# Shaping a nanobody against an actinomycete carrier domain

A methionine sat in the middle of the site, flanked along its helix by leucines, a cysteine and a second methionine, with a pair of glutamates off to one side. This surface belonged to a carrier domain-containing protein from Actinomycetes, and the binder was a nanobody (VHH). Every structure and outcome described here was computed, and none was measured in an assay.

Target sequence: MSAPQESARDLVATLTAKHLNLGQRELRPDEDLWNLGMTSLTCMGLMLEIEDALDVELPADRLNAETFASVNGIVAAVESVRQGVHGEETPART

Starting nanobody: EVQLVESGGGVVQPGGSLRLSCVASRITDGLLLMAWYRQTPGNQRDWLATIFLGGRTRYADSVKGRFTVSRDNAKNTVYLQMNSLRPEDTALYYCRDSLGEYWGQGTLVTVSS

This is the structural model for those sequences.
């Protein structure tokens, strides 16, 4: 089983906690980030910092509030692009 | 709650141009993350372009080079400039407030001779 998926998840969680100003609080993967204080402006800033930190461009149809509702959603969007970047043959599954 | 109204659709010949507008009302935070989609009968809505508050833009490959999204914050308006139109661009065009998950009612573009 690949370890890179866990590394991206850790970074996403760290950046999310930073943008939500949560300090050292550990985020559960399914916690609702909008209930934790995400705002549209914070969400846009987080989107851009994740892209910079992971050197990816998130799928444009995933740049929405649903994707950014949880760490799981964000990681799924990141992984969909990384599979496409690494895979020469096919895009990630739908 | 944001309300979005698209306009500027119409009938145009292949190779022609149209500019769509999306006017937003009841905005509290401005037009942070706006996108254009289109839909043909029986199909899902296809993403076309996105514009961020800072002006950064992204485009679907199918329209890159032909379509340009822009914004006028003073008018709470996002535009889609469509050039070199083709019959396959015929669709109902929607704008969307992506973070607020609001959609407009759509404006129809028909490209035919």

Residues are numbered sequentially along each chain, without an antibody numbering scheme. In the starting model, the binder's CDR1 placed Leu32 against target Ser40 and Leu41, and Leu33 against Met47. In CDR2, Phe52 and Leu53 met the central methionine, target Met44, while Arg58 reached the glutamates. Leu99 in CDR3 lay by target Cys43, and framework Trp47 rested on target Ala60. Each new design was made from the working design, the best one up to that point, and compared with it.

## Design 1: Ser98Gly and Leu99Glu

Relative to the starting nanobody, Ser98Gly with Leu99Glu greatly weakened the predicted association. In CDR3, Ser98 had only grazed target Leu63, Asn64 and Ala65, while Leu99 had packed against Ser40, Cys43 and Asn64. The variant could not be placed reliably on the target. Burying a carboxylate is costly and glycine makes a loop more flexible, so either substitution could have been responsible.

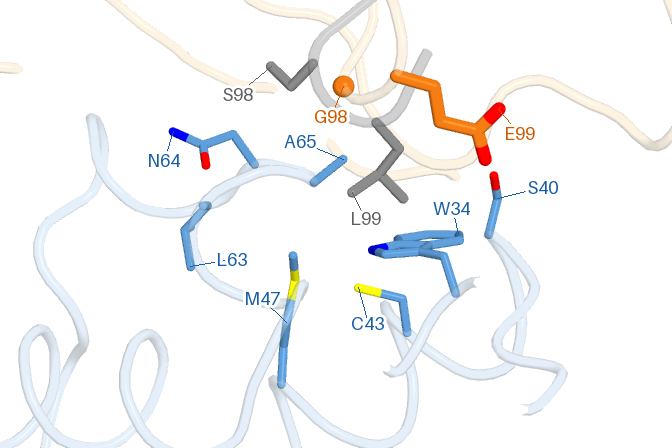
Ser98Gly and Leu99Glu overlaid on the earlier pose near target Ser40, Cys43 and Asn64, with old side chains gray, new ones orange and target residues blue. Throughout, dashed lines are the polar contacts of just the one model drawn; only those that persist from model to model count as bonds in the text.

## Design 2: Phe52Leu and Gly100Arg

With Phe52Leu and Gly100Arg in place, the nanobody was predicted to outperform the working design. In CDR2, Phe52 had covered target Met44 and Leu48, whereas leucine kept only Met44. In CDR3, Gly100 had made no consistent contact, and arginine just brushed target Ser40. These contacts did not explain the gain, and neither substitution could be credited alone. Both were carried forward.

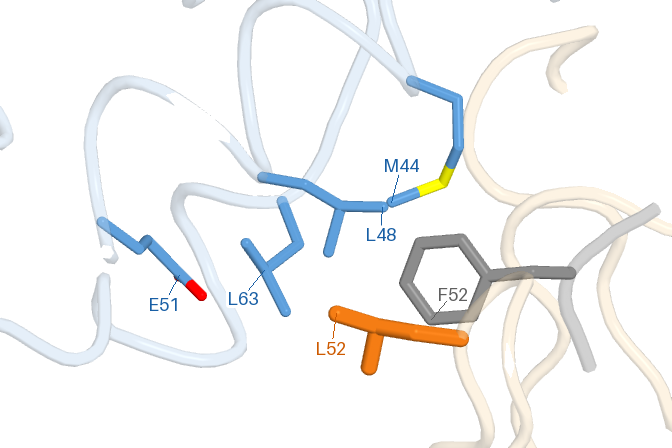
Phe52Leu beside target Met44, Leu48, Glu51 and Leu63.

## Design 3: Arg58Tyr

The substitution Arg58Tyr left the modelled hold on the target about the same. Arg58 in CDR2 had formed salt bridges with target Glu51 and Glu57. Tyrosine instead packed against Glu57, Ala60 and Leu63, and the binder's nearby Arg56 took up a salt bridge to Glu57. Meanwhile, binder Leu52 and Leu53 lost their contact with target Met44. The gains and losses may have cancelled, and the working design kept its arginine.

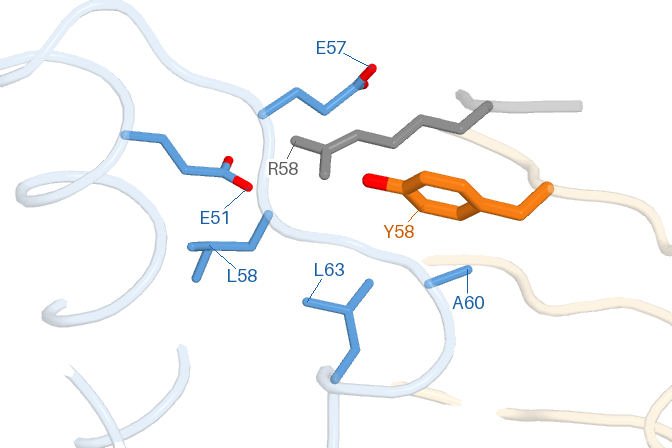
Arg58Tyr with target Glu51, Glu57, Ala60 and Leu63.

## Design 4: Leu33Trp

Compared with the working design, Leu33Trp sharply weakened the predicted association. Leu33 in CDR1 had rested on target Met47 and Leu63. Tryptophan retained these partners and reached Phe68, and binder Arg56 gained contact with target Leu48, but binder Leu99 came off Met44. The large indole may have disturbed the fit around it. Touching more of the target did not by itself make a better design.

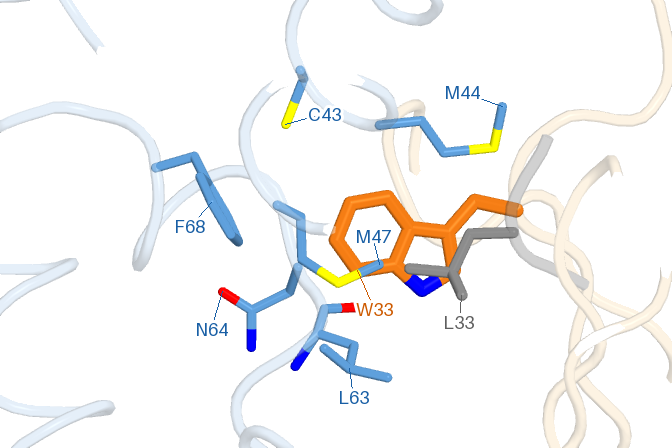
Leu33Trp among target Met44, Met47, Leu63 and Phe68.

## Design 5: Arg100Asn

Introducing Arg100Asn left the working design as much the better predicted binder. Arg100 had made only a glancing contact with target Ser40, yet the asparagine variant had no dependable pose. So light a contact could not account for the loss. Arginine's charge or its influence on the CDR3 loop may have mattered, although the model established neither.

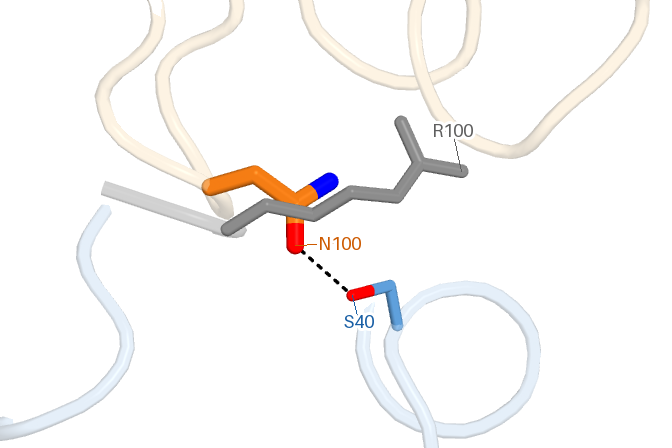
Arg100Asn next to target Ser40.

## Design 6: Asp29Leu and Arg58Tyr

Together, Asp29Leu and Arg58Tyr made the computed hold far looser. Asp29 in CDR1 had packed against target Leu41, and Arg58 had paired with Glu51 and Glu57. No convincing complex emerged after the substitutions. Because Arg58Tyr alone had been roughly neutral, suspicion fell on Asp29Leu or on the combination. A hydrophobic neighbor on the target was evidently no guarantee that leucine would suit position 29.

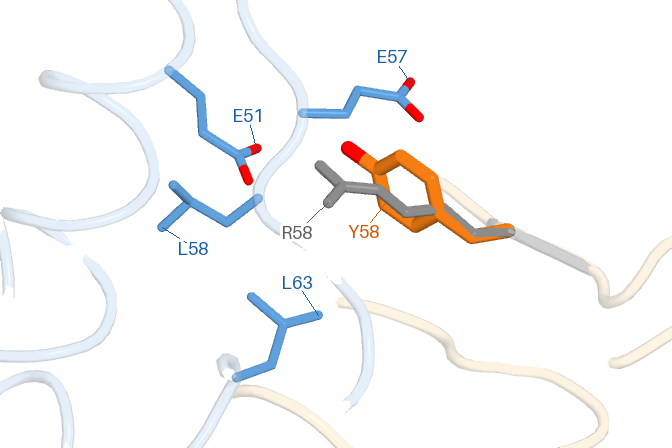
Arg58Tyr overlaid on the earlier pose, with target Glu51, Glu57, Leu58 and Leu63.

## Design 7: Asp29Pro

Against the working design, Asp29Pro weakened the predicted association. Where aspartate had packed on target Leu41, proline hardly reached it. Proline restricts the backbone and, like leucine, lacks aspartate's ability to accept side-chain hydrogen bonds. One reading of both designs was that the small polar residue helped CDR1 adopt a suitable shape.

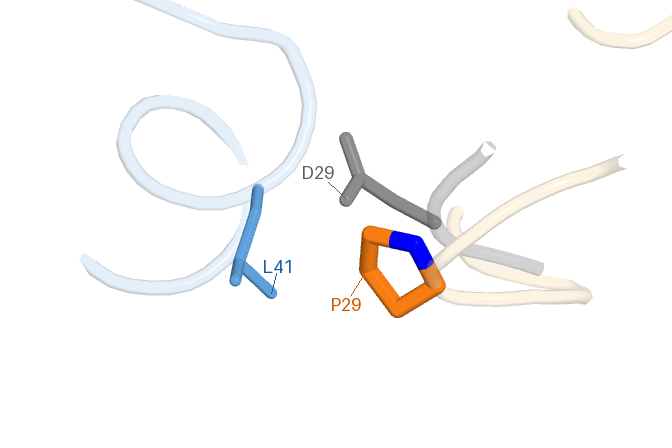
Asp29Pro beside target Leu41.

## Design 8: Leu99Tyr

With Leu99Tyr, the nanobody was expected to bind far less well than the working design. Leu99 had been nestled against target Cys43, Met44 and Asn64, and the tyrosine variant found no reliable placement. Tyrosine is longer, flatter and tipped with a hydroxyl. Together with the earlier design containing glutamate, this suggested a spot suited to a compact nonpolar side chain.

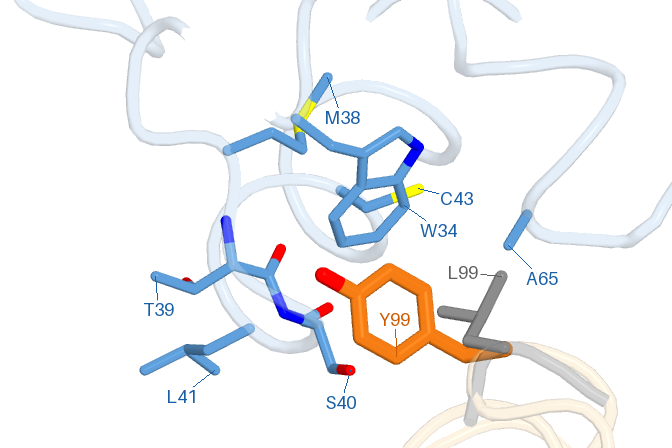
Leu99Tyr overlaid on the earlier pose, near target Trp34, Ser40, Cys43 and Ala65.

## Design 9: Leu33Phe and Leu53Ile

The pairing of Leu33Phe and Leu53Ile greatly loosened the modelled hold. Leu33 had contacted target Met47 and Leu63, and Leu53 in CDR2 had contacted Met44, but the variant's position on the target was uncertain. The result echoed tryptophan at position 33, consistent with too little room for an aromatic ring. This design alone could not separate that effect from the isoleucine's.

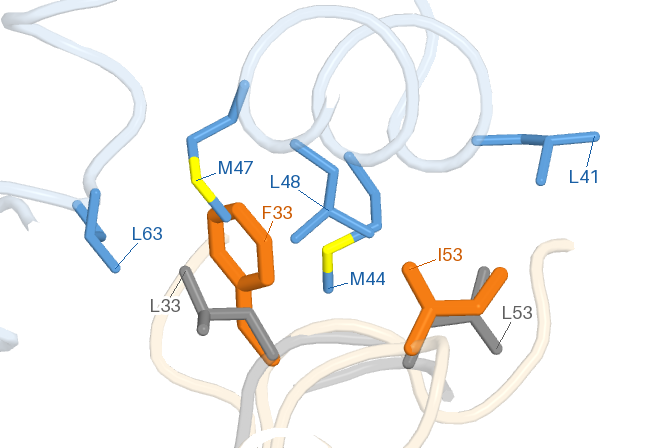
Leu33Phe and Leu53Ile with target Met44, Met47, Leu48 and Leu63.

## Design 10: Arg58Lys

Relative to the working design, Arg58Lys weakened the predicted association. Lysine preserved arginine's salt bridges to target Glu51 and Glu57. It also hydrogen-bonded to the backbone of target Leu58 and packed on Leu63, though the packing against Glu57 was gone. The contacts offered no clear reason for the decline. Lysine's concentrated charge is costly to strip of water, which may have outweighed its new interactions.

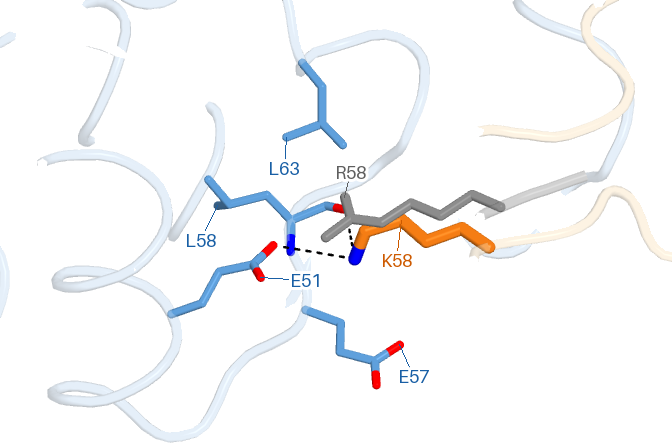
Arg58Lys with target Glu51, Glu57, Leu58 and Leu63.

## Design 11: Leu52Ser

Making Leu52Ser left the working design far ahead in predicted binding. Leu52 had packed against target Met44, and with serine no trustworthy pose was found. Both phenylalanine and leucine had supported a complex at this position. A small polar side chain probably supplied too little hydrophobic bulk, whether for covering the methionine or for supporting CDR2.

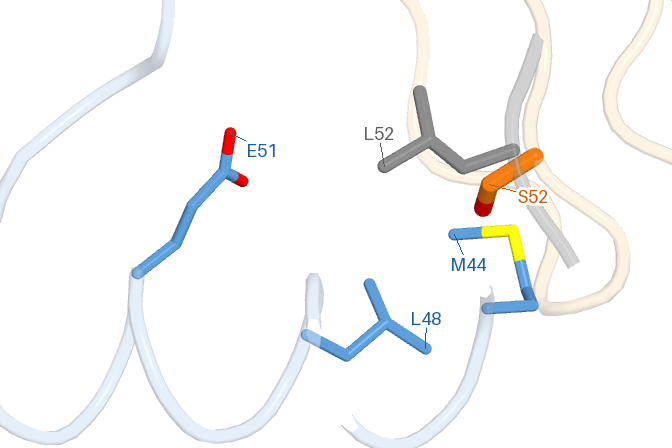
Leu52Ser overlaid on the earlier pose, beside target Met44, Leu48 and Glu51.

## Design 12: Ser98Tyr

The substitution Ser98Tyr made the computed hold much looser. Serine had only skimmed target Leu63, Asn64 and Ala65, and the tyrosine variant could not be docked with confidence. Light contact need not mean spare room, and the ring may have crowded the interface or reshaped CDR3. The earlier design containing glycine had also fared poorly, though alongside a second substitution.

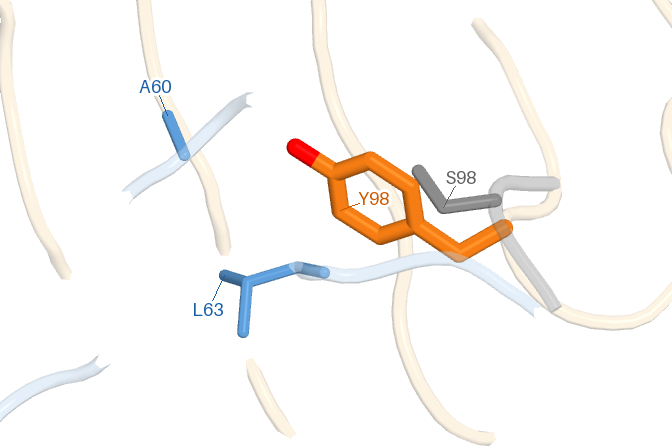
Ser98Tyr overlaid on the earlier pose, near target Ala60 and Leu63.

## Design 13: Arg58Leu

Compared with the working design, Arg58Leu strengthened the predicted association. Leucine gave up the salt bridges to target Glu51 and Glu57 and packed against Ala60 and Leu63. Binder Leu52 also gained contact with Leu63, while binder Arg56 packed against Glu57 and formed a salt bridge with it.

A plausible inference was that Arg56 could serve the acidic edge, leaving position 58 free to be nonpolar. Tyrosine had prompted a similar handover but lost packing on Met44, while lysine had kept the charge at 58. Arg58Leu was carried forward.

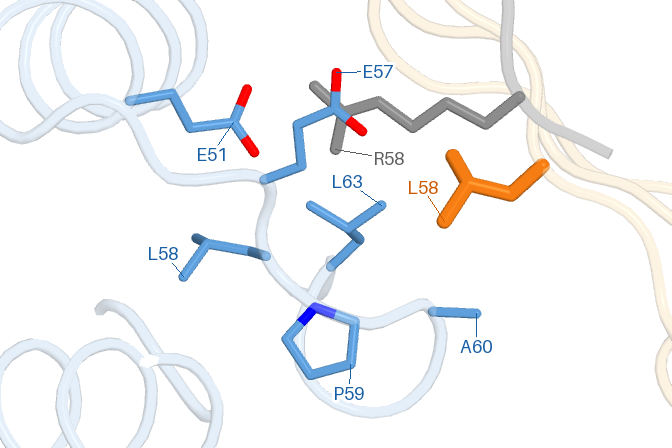
Arg58Leu with target Glu51, Glu57, Ala60 and Leu63.

## Design 14: Leu53Ile

With Leu53Ile alone, the nanobody was predicted to outperform the working design. Isoleucine packed on target Met44, as leucine had. Elsewhere, binder Leu52 lost contact with target Leu63, and binder Leu58 lost Ala60 and Leu63, so the contacts did not explain the improvement. Isoleucine branches closer to the backbone and may have steadied CDR2.

The result pointed toward Leu33Phe as the problem in design 9, although position 58 differed between the two backgrounds. Leu53Ile joined the working design.

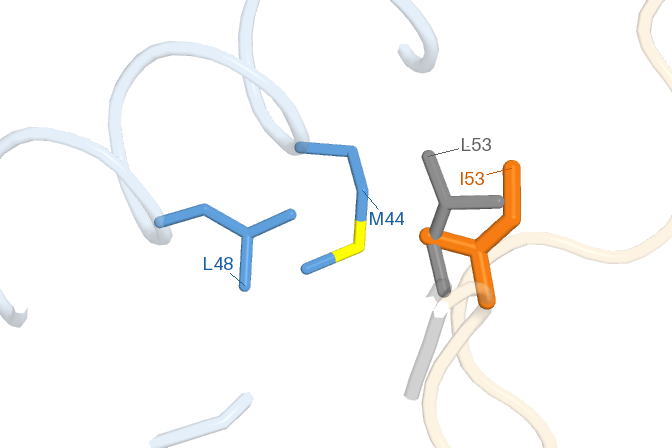
Leu53Ile beside target Met44 and Leu48.

## Design 15: Arg100Asn

Applied to the updated working design, Arg100Asn made the modelled hold far looser. Asparagine brushed target Ser40 just as arginine had, but the interface shifted around it. Binder Asp29 exchanged its packing on target Leu41 for a hydrogen bond to Ser40. Binder Ile53 left Met44, while binder Leu33 and Leu58 gained Met44 and Ala60, respectively. Having now done badly in two backgrounds, this substitution seemed to act indirectly, perhaps by changing how the loops sat.

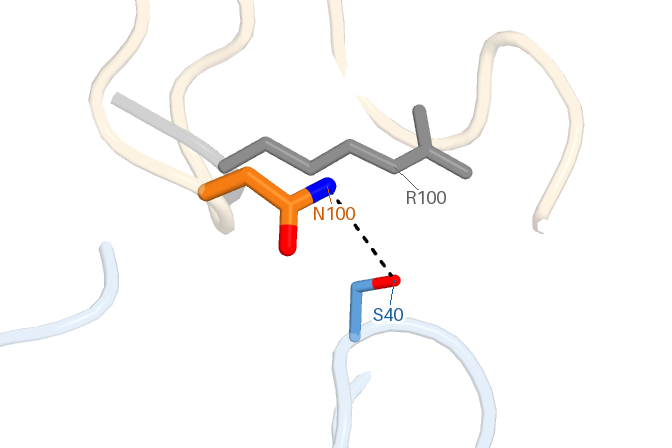
Arg100Asn alongside target Ser40.

## Design 16: Leu99His

Relative to the working design, Leu99His greatly weakened the predicted association. Leucine had packed against target Cys43, Met44 and Asn64, whereas histidine yielded no credible pose. Its ring is smaller than tyrosine's, so size was unlikely to be the whole story. Glutamate, tyrosine and histidine all brought polar atoms to a place that appeared to favor an aliphatic side chain.

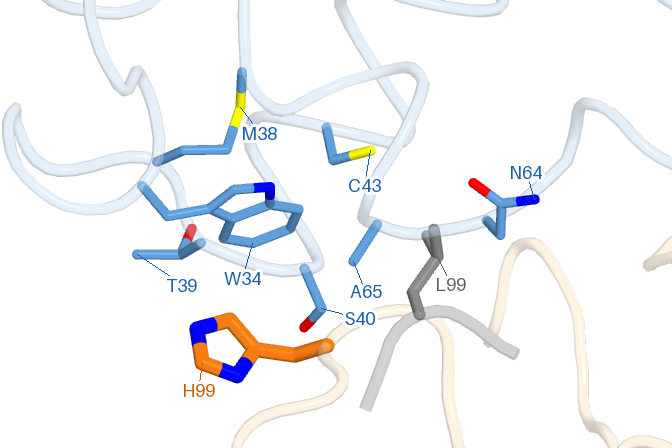
Leu99His overlaid on the earlier pose, near target Trp34, Ser40, Cys43 and Asn64.

## Design 17: Leu32Phe and Arg100His

Introducing Leu32Phe and Arg100His left the working design as by far the better predicted binder. Leu32 in CDR1 had spanned target Ser40, Leu41 and Met44, with Arg100 lightly touching Ser40. The variant had no well-defined placement. Phenylalanine may have crowded the helix, but replacing Arg100 had already proved costly on its own, so the effect of Leu32Phe remained unresolved.

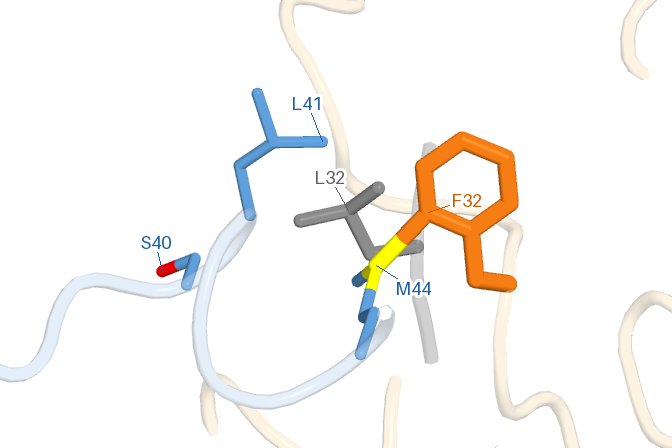
Leu32Phe near target Ser40, Leu41 and Met44.

## The final design

The best design overall was design 14, which carried Phe52Leu, Leu53Ile, Arg58Leu and Gly100Arg. It was predicted to bind far better than the starting nanobody, and its interface was modelled with confidence.

Final sequence: EVQLVESGGGVVQPGGSLRLSCVASRITDGLLLMAWYRQTPGNQRDWLATILIGGRTLYADSVKGRFTVSRDNAKNTVYLQMNSLRPEDTALYYCRDSLREYWGQGTLVTVSS

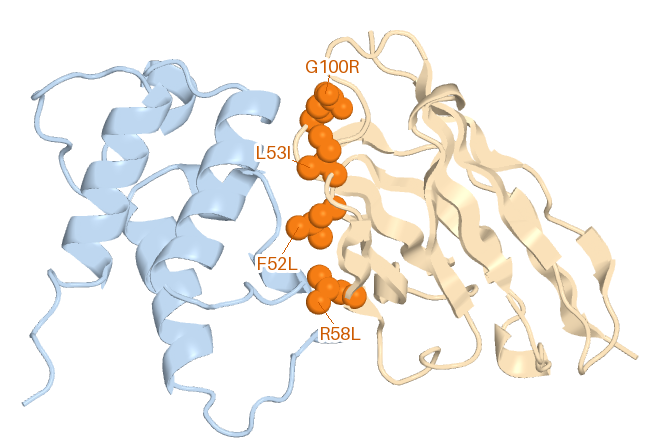
The whole final complex, with the target pale blue, the binder pale orange and the side chains that differ from the start shown as orange spheres.

## What this target wants from a binder

The predictions favored medium-sized aliphatic side chains around target Met44. In the final model, binder Leu32, Ile53 and Leu99 converged on that methionine, with Leu32 also covering Ser40 and Leu41, and Leu99 reaching Cys43 and Asn64. Binder Leu33 extended the hydrophobic patch over target Met47 and Leu63. Around it, binder Asp29 met target Leu41, Trp47 met Ala60, and Glu101 met Ala65.

At the acidic edge, the favored arrangement had binder Arg56 forming salt bridges with target Glu51 and Glu57, and leucine at position 58. The predictions also favored keeping Leu52, Ser98 and Arg100 in the binder, although these, like Leu58, made little or no direct contact in the final model.

They argued against aromatic rings at binder positions 33, 98 and 99, polar replacements for Leu52 or Leu99, proline at 29, lysine at 58 and asparagine at 100. Across these designs, predicted binding seemed to depend more on side chains of fitting size and shape than on adding contacts.